A nanobody against a plant histone deacetylase

The starting design is a nanobody that lies with its CDR2 along a strand of the target, a histone deacetylase from a flowering plant. All structures and changes in binding described here are predictions, and none has been measured.

Target sequence: MEFWGVEVKPNESLVVEVKDFKLLHISQVALGEVKNGKKVENIPVKININEKKFVVGTLSSERAPQIIFDLVFEQDLELSHGWKDGSVYFCGYIADNPIDDEYPLFIFYILFY

Starting nanobody: QVQLVETGGGLVQAGGSLRLSCAASGNNISDFRFGWYRQAPGKQRELVAAIIDDTIRTYADSVQGRFTISRDNAKNAVYLQMNSLTPEDTAVYFCNAERLPNFYSGDVDSYWGQGTQVTVSS

Modelled complex:
Amino acid sequence: MEFWGVEVKPNESLVVEVKDFKLLHISQVALGEVKNGKKVENIPVKININEKKFVVGTLSSERAPQIIFDLVFEQDLELSHGWKDGSVYFCGYIADNPIDDEYPLFIFYILFY
Amino acid sequence: QVQLVETGGGLVQAGGSLRLSCAASGNNISDFRFGWYRQAPGKQRELVAAIIDDTIRTYADSVQGRFTISRDNAKNAVYLQMNSLTPEDTAVYFCNAERLPNFYSGDVDSYWGQGTQVTVSS
């Protein structure tokens, strides 16, 4: 199990490759540093997977500066957000995926009977 | 020390494609993060795409879905495949190599190529 973390800058999309036999766990997303005296409101956090884009949470400096997730991915994804003035940080970990669903237990069962 | 040479620029019709290549030479090339930037006349240089590491690539929102950055470690080459080009993509495109040991490091090794012109006509 290996720590994983990325910064997503304003107006950029970050494409993450999940290697074969690995799982990406996203545990948290958080606003980066907010400048003194500013409020940050209504910042959508987006994940694009299978060409579908989802808003998975909304960050704000006062009410939701971070969101706790338990999201698991075994394929490539795209991360983005709506904060024009700062970065958003995703973190979690990489774990091994010892089971490949391309060869289900049905195939295993055939080979042993 | 790193030297970067861009190729593949030129004139293309709107809707067309180009592939830019960046040949890198020097010491410790594998330690560098590679990116493409562009600068249109009268504008500041802006990020187009970068390879952060072997699993993470970033793209400016204006090119996401149309451009693809890639790297061939055996050839020490970085590519930018540009599809669905529009006149707004007209710029000088620069290859960049950076080594950023960590967020708080005071030293950043940054190298630039001389640029290659891309012109997209309507």

Residues are numbered sequentially along each chain, not by an antibody scheme. Binder T55, R57, Y59 and D61 pair backbone to backbone with target E17, V15, S13 and N11, respectively. Within CDR2, D54 forms a salt bridge with target K19, I56 rests on target L14, and T58 hydrogen bonds to target E12 and S13. From the framework, L47 meets target E12, and Q64 lies against target S13 and E78. This design is the first lead.

In round 1, relative to the current lead, D54K and T58H in CDR2 are predicted to strongly disfavor complex formation. The variant has no reliable placement on the target. A lysine facing target K19 would turn attraction into repulsion, and histidine may not reproduce the threonine's hydrogen bonds. Neither mutation is kept.

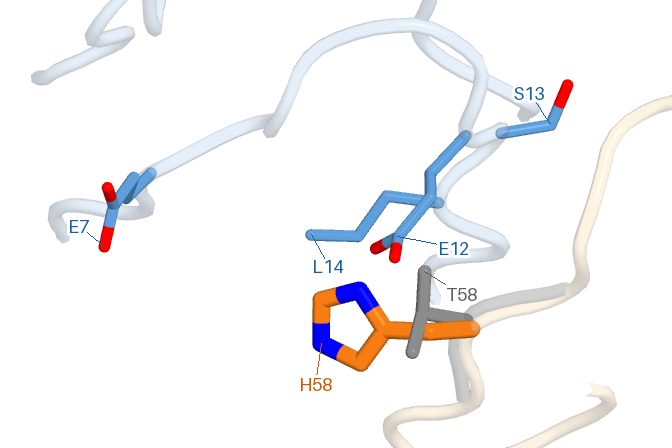
T58H overlaid on the earlier pose near target E12, S13 and L14, with the old side chain gray, the new one orange and target residues blue. The close-ups each come from a single predicted structure, whose polar contacts are dashed; the text counts only contacts that most of the models share.

In round 2, T55D and I56H are expected to diminish affinity greatly, and no dependable pose emerges. Binder T55 lies against target E17, which could repel an aspartate, while histidine is probably too polar to replace isoleucine on target L14. The lead stands.

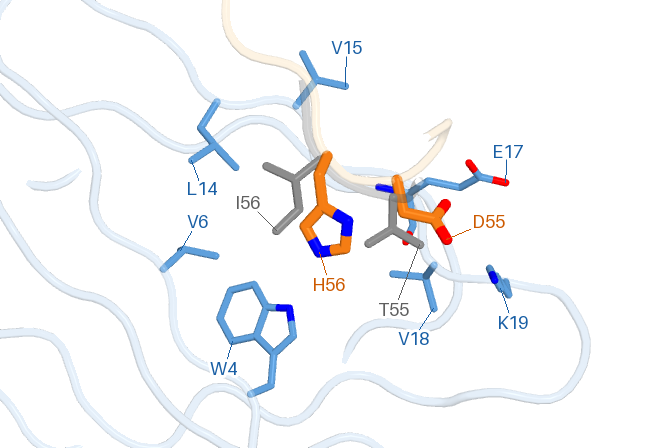
I56H and T55D overlaid on the earlier pose, near target L14, E17 and K19.

With I56T and Y59Q in round 3, the modelled complex forms less readily. Its geometry is uncertain, but both CDR2 mutations remove nonpolar surface, which may weaken the packing on target L14 and V15. Both are dropped.

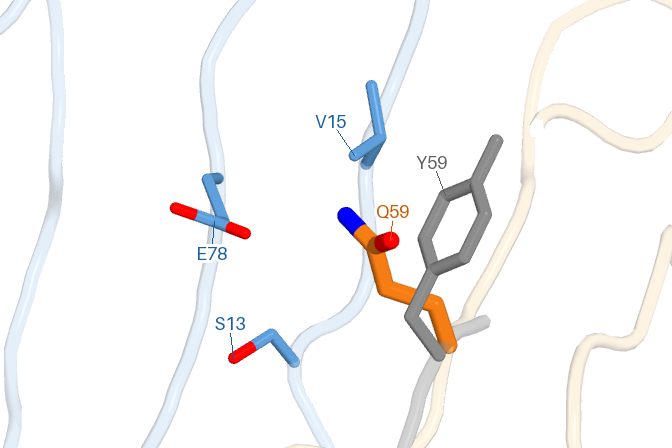
Y59Q with target S13, V15 and E78.

Round 4 gives the I56L and P101S variant, which is predicted to associate far more readily than the current lead. Where isoleucine packs against target L14 alone, leucine also reaches target V6 and V16. Its branch point lies farther from the backbone, which plausibly suits this hydrophobic patch. Position 101, in CDR3, makes no lasting contact before or after, though a contribution from it cannot be excluded. Both mutations enter the lead.

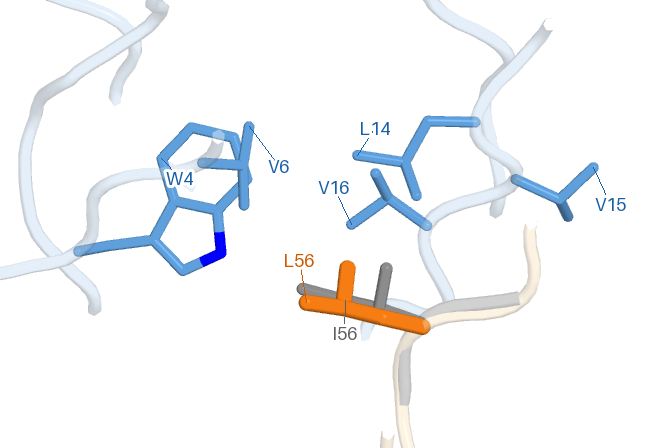
I56L with target V6, L14 and V16.

Round 5 examines D54F and T55K. Computed binding is greatly diminished, with no trustworthy pose, and the lead is unchanged. Phenylalanine cannot keep the salt bridge to target K19, and the new lysine would put a positive charge beside that same residue.

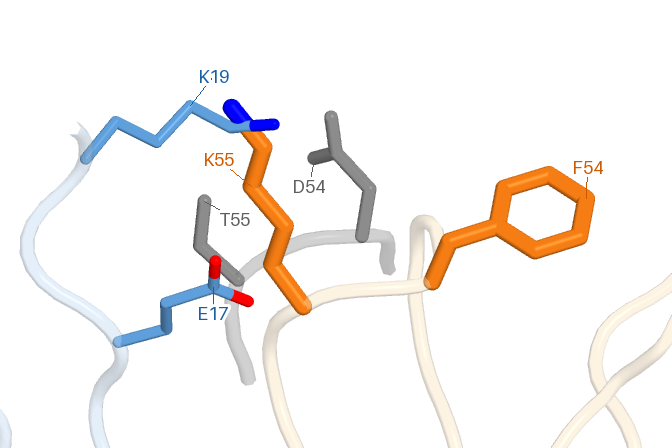
T55K and D54F overlaid on the earlier pose, beside target E17 and K19.

Compared with the current lead, T55I and R57S in round 6 are predicted to disfavor the complex heavily, and its structure is left uncertain. In the lead, both positions pair with the target backbone, and binder R57 also forms a salt bridge with target E17. Serine gives up that charge, and isoleucine may sit poorly against target E17 and K19. Neither is retained.

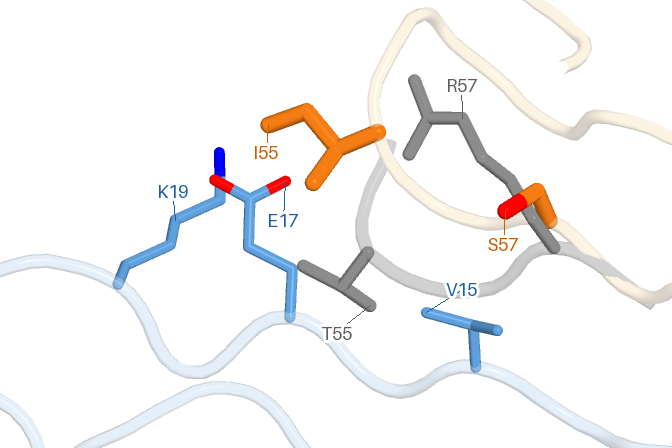
T55I and R57S overlaid on the earlier pose, beside target V15, E17 and K19.

In round 7, N28T, Y59F and D109P are expected to enhance affinity. Positions 28 in CDR1 and 109 in CDR3 have no stable target contact in either form. Binder F59, lacking the tyrosine hydroxyl, only grazes target S13 and V15, and its backbone bond to S13 is gone. Binder T58 loses its bond to target E12, and binder D61 leaves target N11. In exchange, R33 of CDR1 forms a salt bridge with target E12 and lies against target K9, despite their like charges. That exchange may explain the gain, but no single mutation can be credited. All three are carried forward.

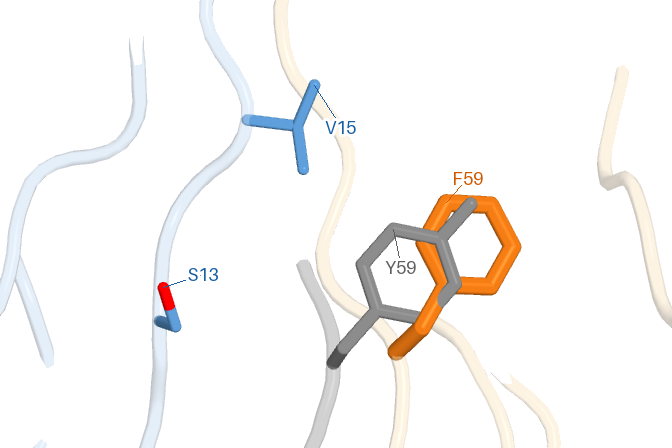
Y59F with target S13 and V15.

With R33Q and S101P in round 8, the complex is predicted to form less readily. Glutamine loses the arginine's contacts with target K9 and E12, and proline loses the serine's faint touch on target E7. The binder shifts, regaining earlier hydrogen bonds at positions 58, 59 and 61 but breaking a salt bridge between E98 of CDR3 and target K9. The lost charge pairs seem to outweigh the restored bonds, and the lead stays.

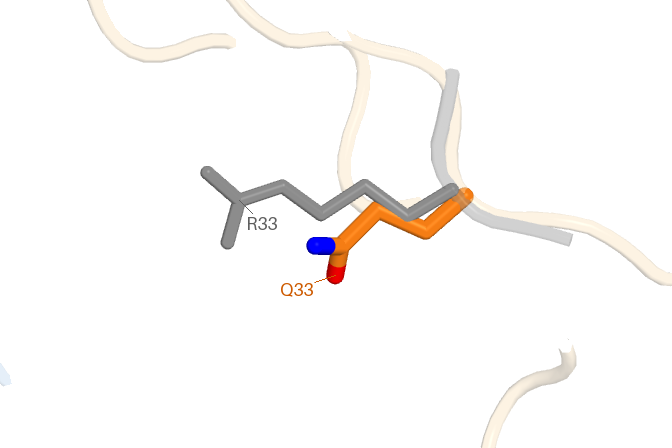
R33Q with the old binder overlaid on the new pose, and no target residue near enough to draw.

The T58R and N102E variant of round 9 is computed to associate far less readily than the current lead. Binder R58 trades the threonine's bond to the target S13 backbone for a salt bridge with target E12, close to target K9. The pose moves and binder R33 loses both of those partners, so the new arginine appears to displace it. Position 102 in CDR3 makes no steady contact either way. Both mutations are discarded.

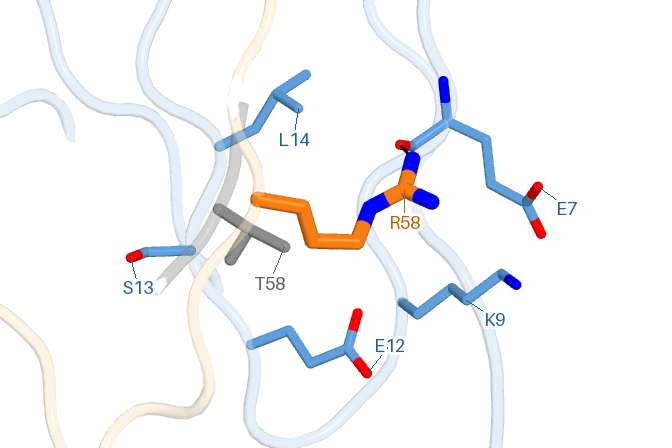
T58R with target K9, E12 and S13.

Round 10 tests F59Y with L100K in CDR3. Predicted binding falls sharply, and neither is kept. Tyrosine recovers its backbone bond to target S13 and its packing on target V15, and the earlier contacts of binder T58 and D61 return. However, binder R33 and E98 lose their salt bridges. Position 100 has no settled contact before or after, so any effect there is probably indirect.

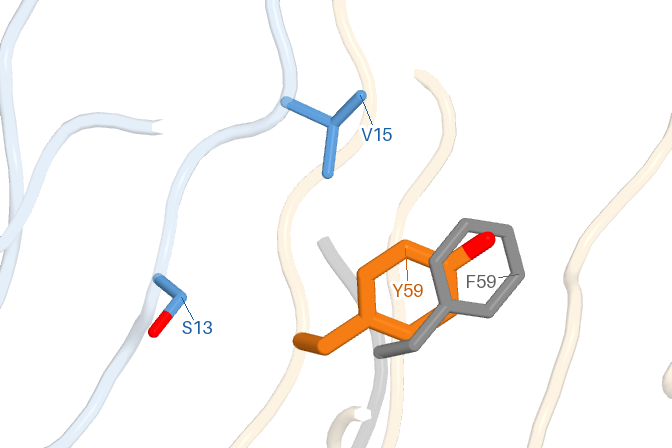
F59Y with target S13 and V15.

Relative to the current lead, F34M, F59Y and E98K in round 11 are predicted to strongly disfavor complex formation. No reliable pose is found, and the lead holds. Binder F34 in CDR1 has no regular target contact and F59 only light ones, whereas E98 pairs with target K9. Reversing that charge is a plausible cause, though it is not isolated here.

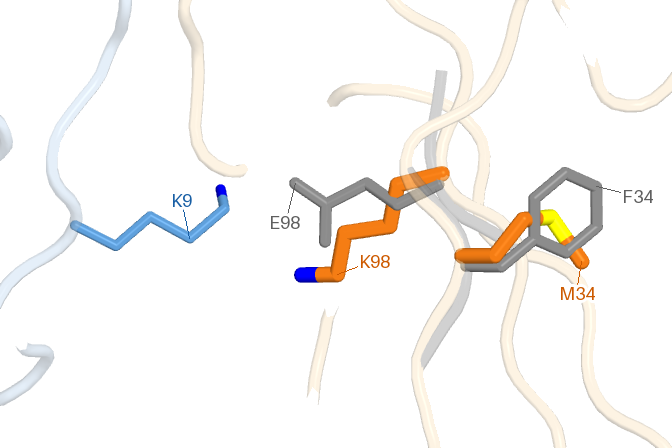
E98K and F34M overlaid on the earlier pose, with target K9.

In round 12, F59Y with the CDR3 mutations R99E and G106A is expected to diminish affinity. Binder Y59 only brushes target S13, position 99 still has no steady partner, and A106 newly skims target E33 and K35. Binder T58 settles against target E12, while framework Q64 loses a hydrogen bond to target E78, which may account for some of the cost. None is adopted.

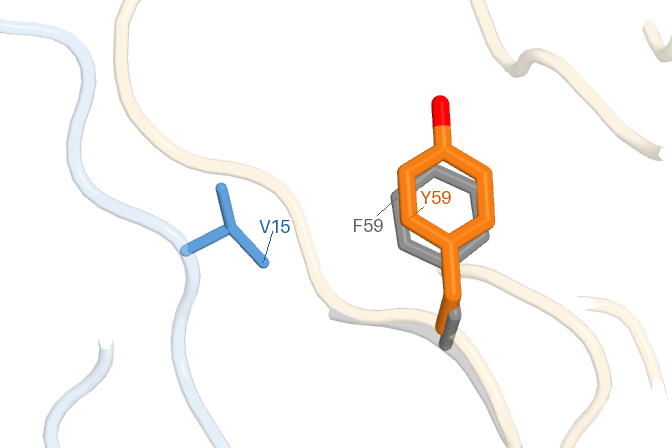
F59Y beside target V15.

With F59Y, E98K and R99E in round 13, the modelled complex forms far less readily and has no dependable geometry. Lysine at binder position 98 would again face target K9, and an acid one place along apparently cannot stand in for the lost glutamate. The lead is unchanged.

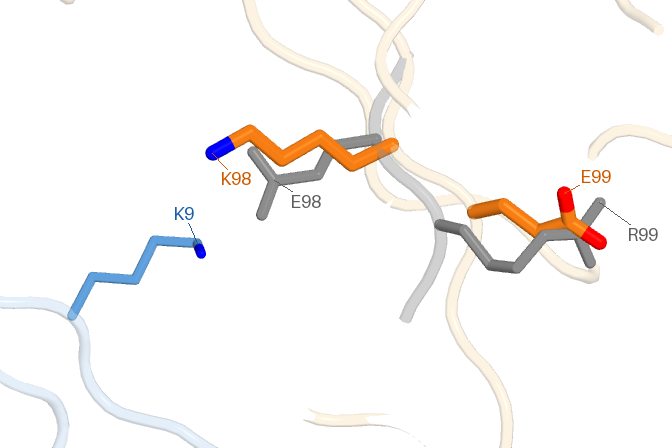
E98K and R99E overlaid on the earlier pose, with target K9.

Round 14 gives the R33E, L56I and F103L variant, predicted to associate far less readily than the current lead. It cannot be placed with confidence and is set aside. Glutamate at 33 would be repelled by target E12, and isoleucine probably gives up the reach to target V6 and V16. F103 in CDR3 has only a glancing contact with target Y89 to lose.

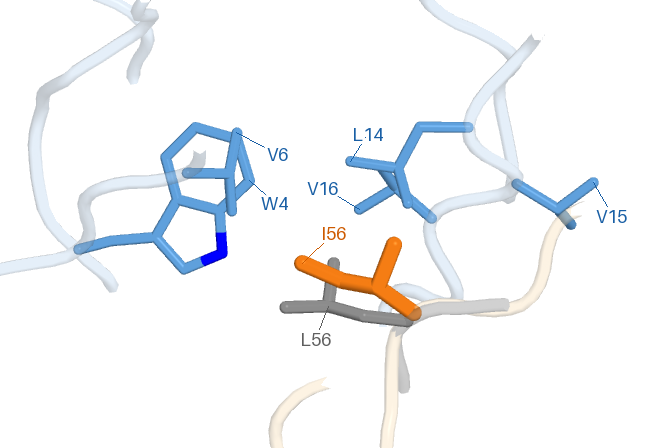
L56I overlaid on the earlier pose, near target V6, L14 and V16.

Round 15 examines F59Y and R99E. Computed binding is diminished, so the lead stays. Position 59 still only grazes target S13 and V15, and position 99 makes no lasting contact. As in round 12, binder T58 meets target E12 and binder Q64 loses target E78, suggesting that G106A matters little. Round 13 differs only by E98K and has a larger predicted loss, which supports a role for the salt bridge to target K9.

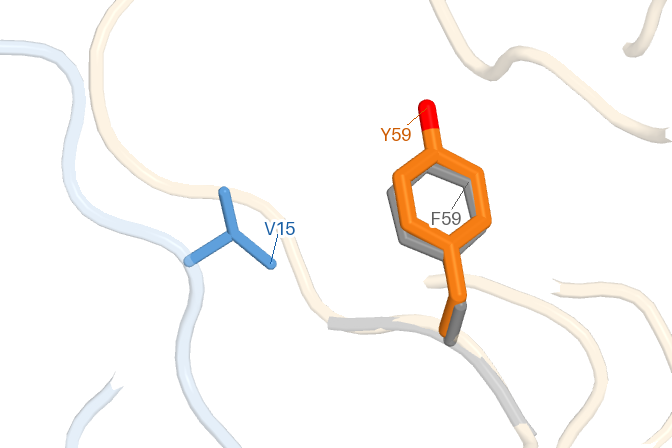
F59Y with target V15.

Against the current lead, F59Y and F103E in round 16 are predicted to disfavor the complex greatly. Position 59 loses its light contact with target S13 and V15, as does position 103 with target Y89. Such small changes do not explain so large an effect. Both mutations are dropped.

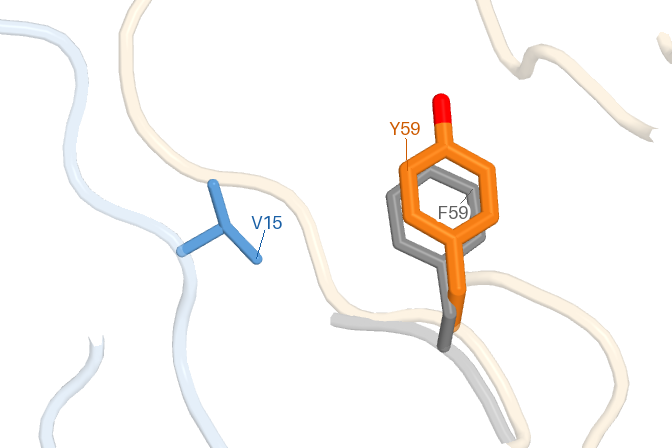
F59Y shown with target V15.

In round 17, F59Y and N102D are expected to diminish affinity sharply. Tyrosine regains its bond to target S13 and its packing on target V15, while binder R33 no longer rests on target K9. Position 102 remains without a steady partner, and the contacts leave the size of the loss unexplained. Neither is kept.

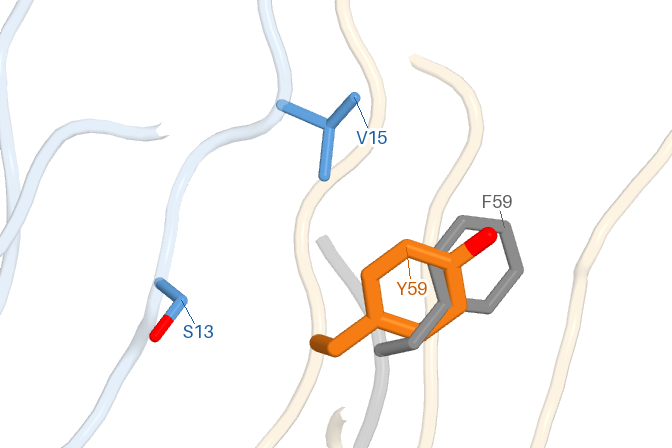
F59Y beside target S13 and V15.

With D53S and F59Y in round 18, the complex is predicted to form far less readily. Position 53 in CDR2 has no stable target contact as either residue. Tyrosine again engages target S13 and V15, but the binder shifts and its R33 parts from target K9 and E12, a likely source of the loss. The lead stands.

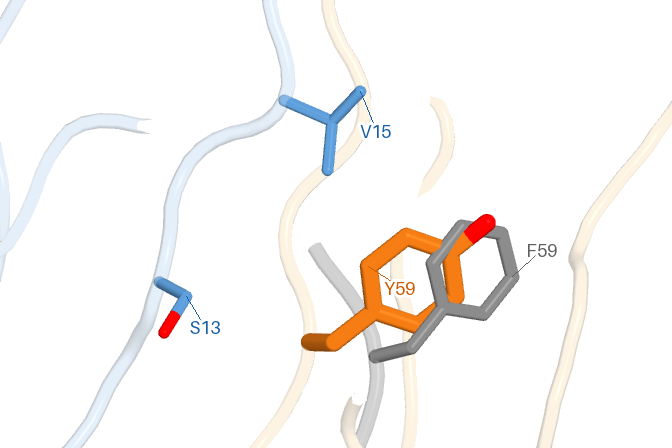
F59Y shown with target S13 and V15.

The best design overall is the lead from round 7, carrying N28T, I56L, Y59F, P101S and D109P. It is predicted to bind far better than the start, with a confidently modelled interface.

Final nanobody: QVQLVETGGGLVQAGGSLRLSCAASGNTISDFRFGWYRQAPGKQRELVAAIIDDTLRTFADSVQGRFTISRDNAKNAVYLQMNSLTPEDTAVYFCNAERLSNFYSGDVPSYWGQGTQVTVSS

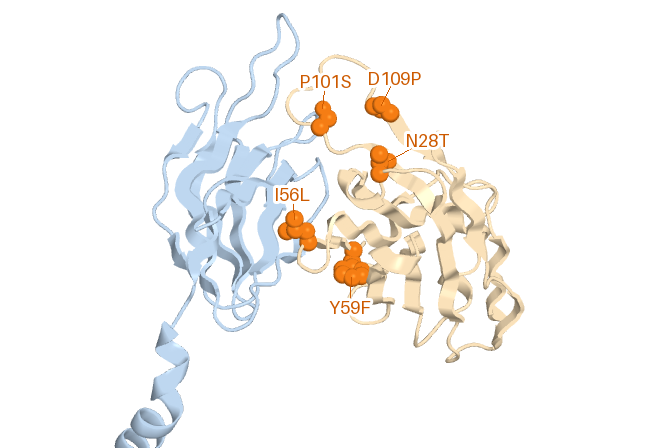
The whole final complex, with the target pale blue, the binder pale orange and the side chains that differ from the start as orange spheres.

The predictions favor a binder whose CDR2 pairs with the target strand, through the backbone of T55 and R57, and whose leucine at 56 covers target V6, L14 and V16. Around that patch they favor complementary charges: an acid at 54 for target K19, arginine at 57 for target E17, arginine at 33 for target E12, and an acid at 98 for target K9. Small, polar threonine suits positions 55 and 58, while framework L47 and Q64 add contacts with target E12 and E78. Phenylalanine appears preferable to tyrosine at 59, although that change is never tested alone.

The predictions argue against removing or reversing those charges, placing polar residues at 56, or putting a bulky side chain at 58. Variants with an added acid at 99, 102 or 103, a lysine at 100 or a serine at 53 also fare poorly, so positions with little target contact should not be assumed free to change. Because every round combines mutations, these preferences are better supported as a pattern than one by one.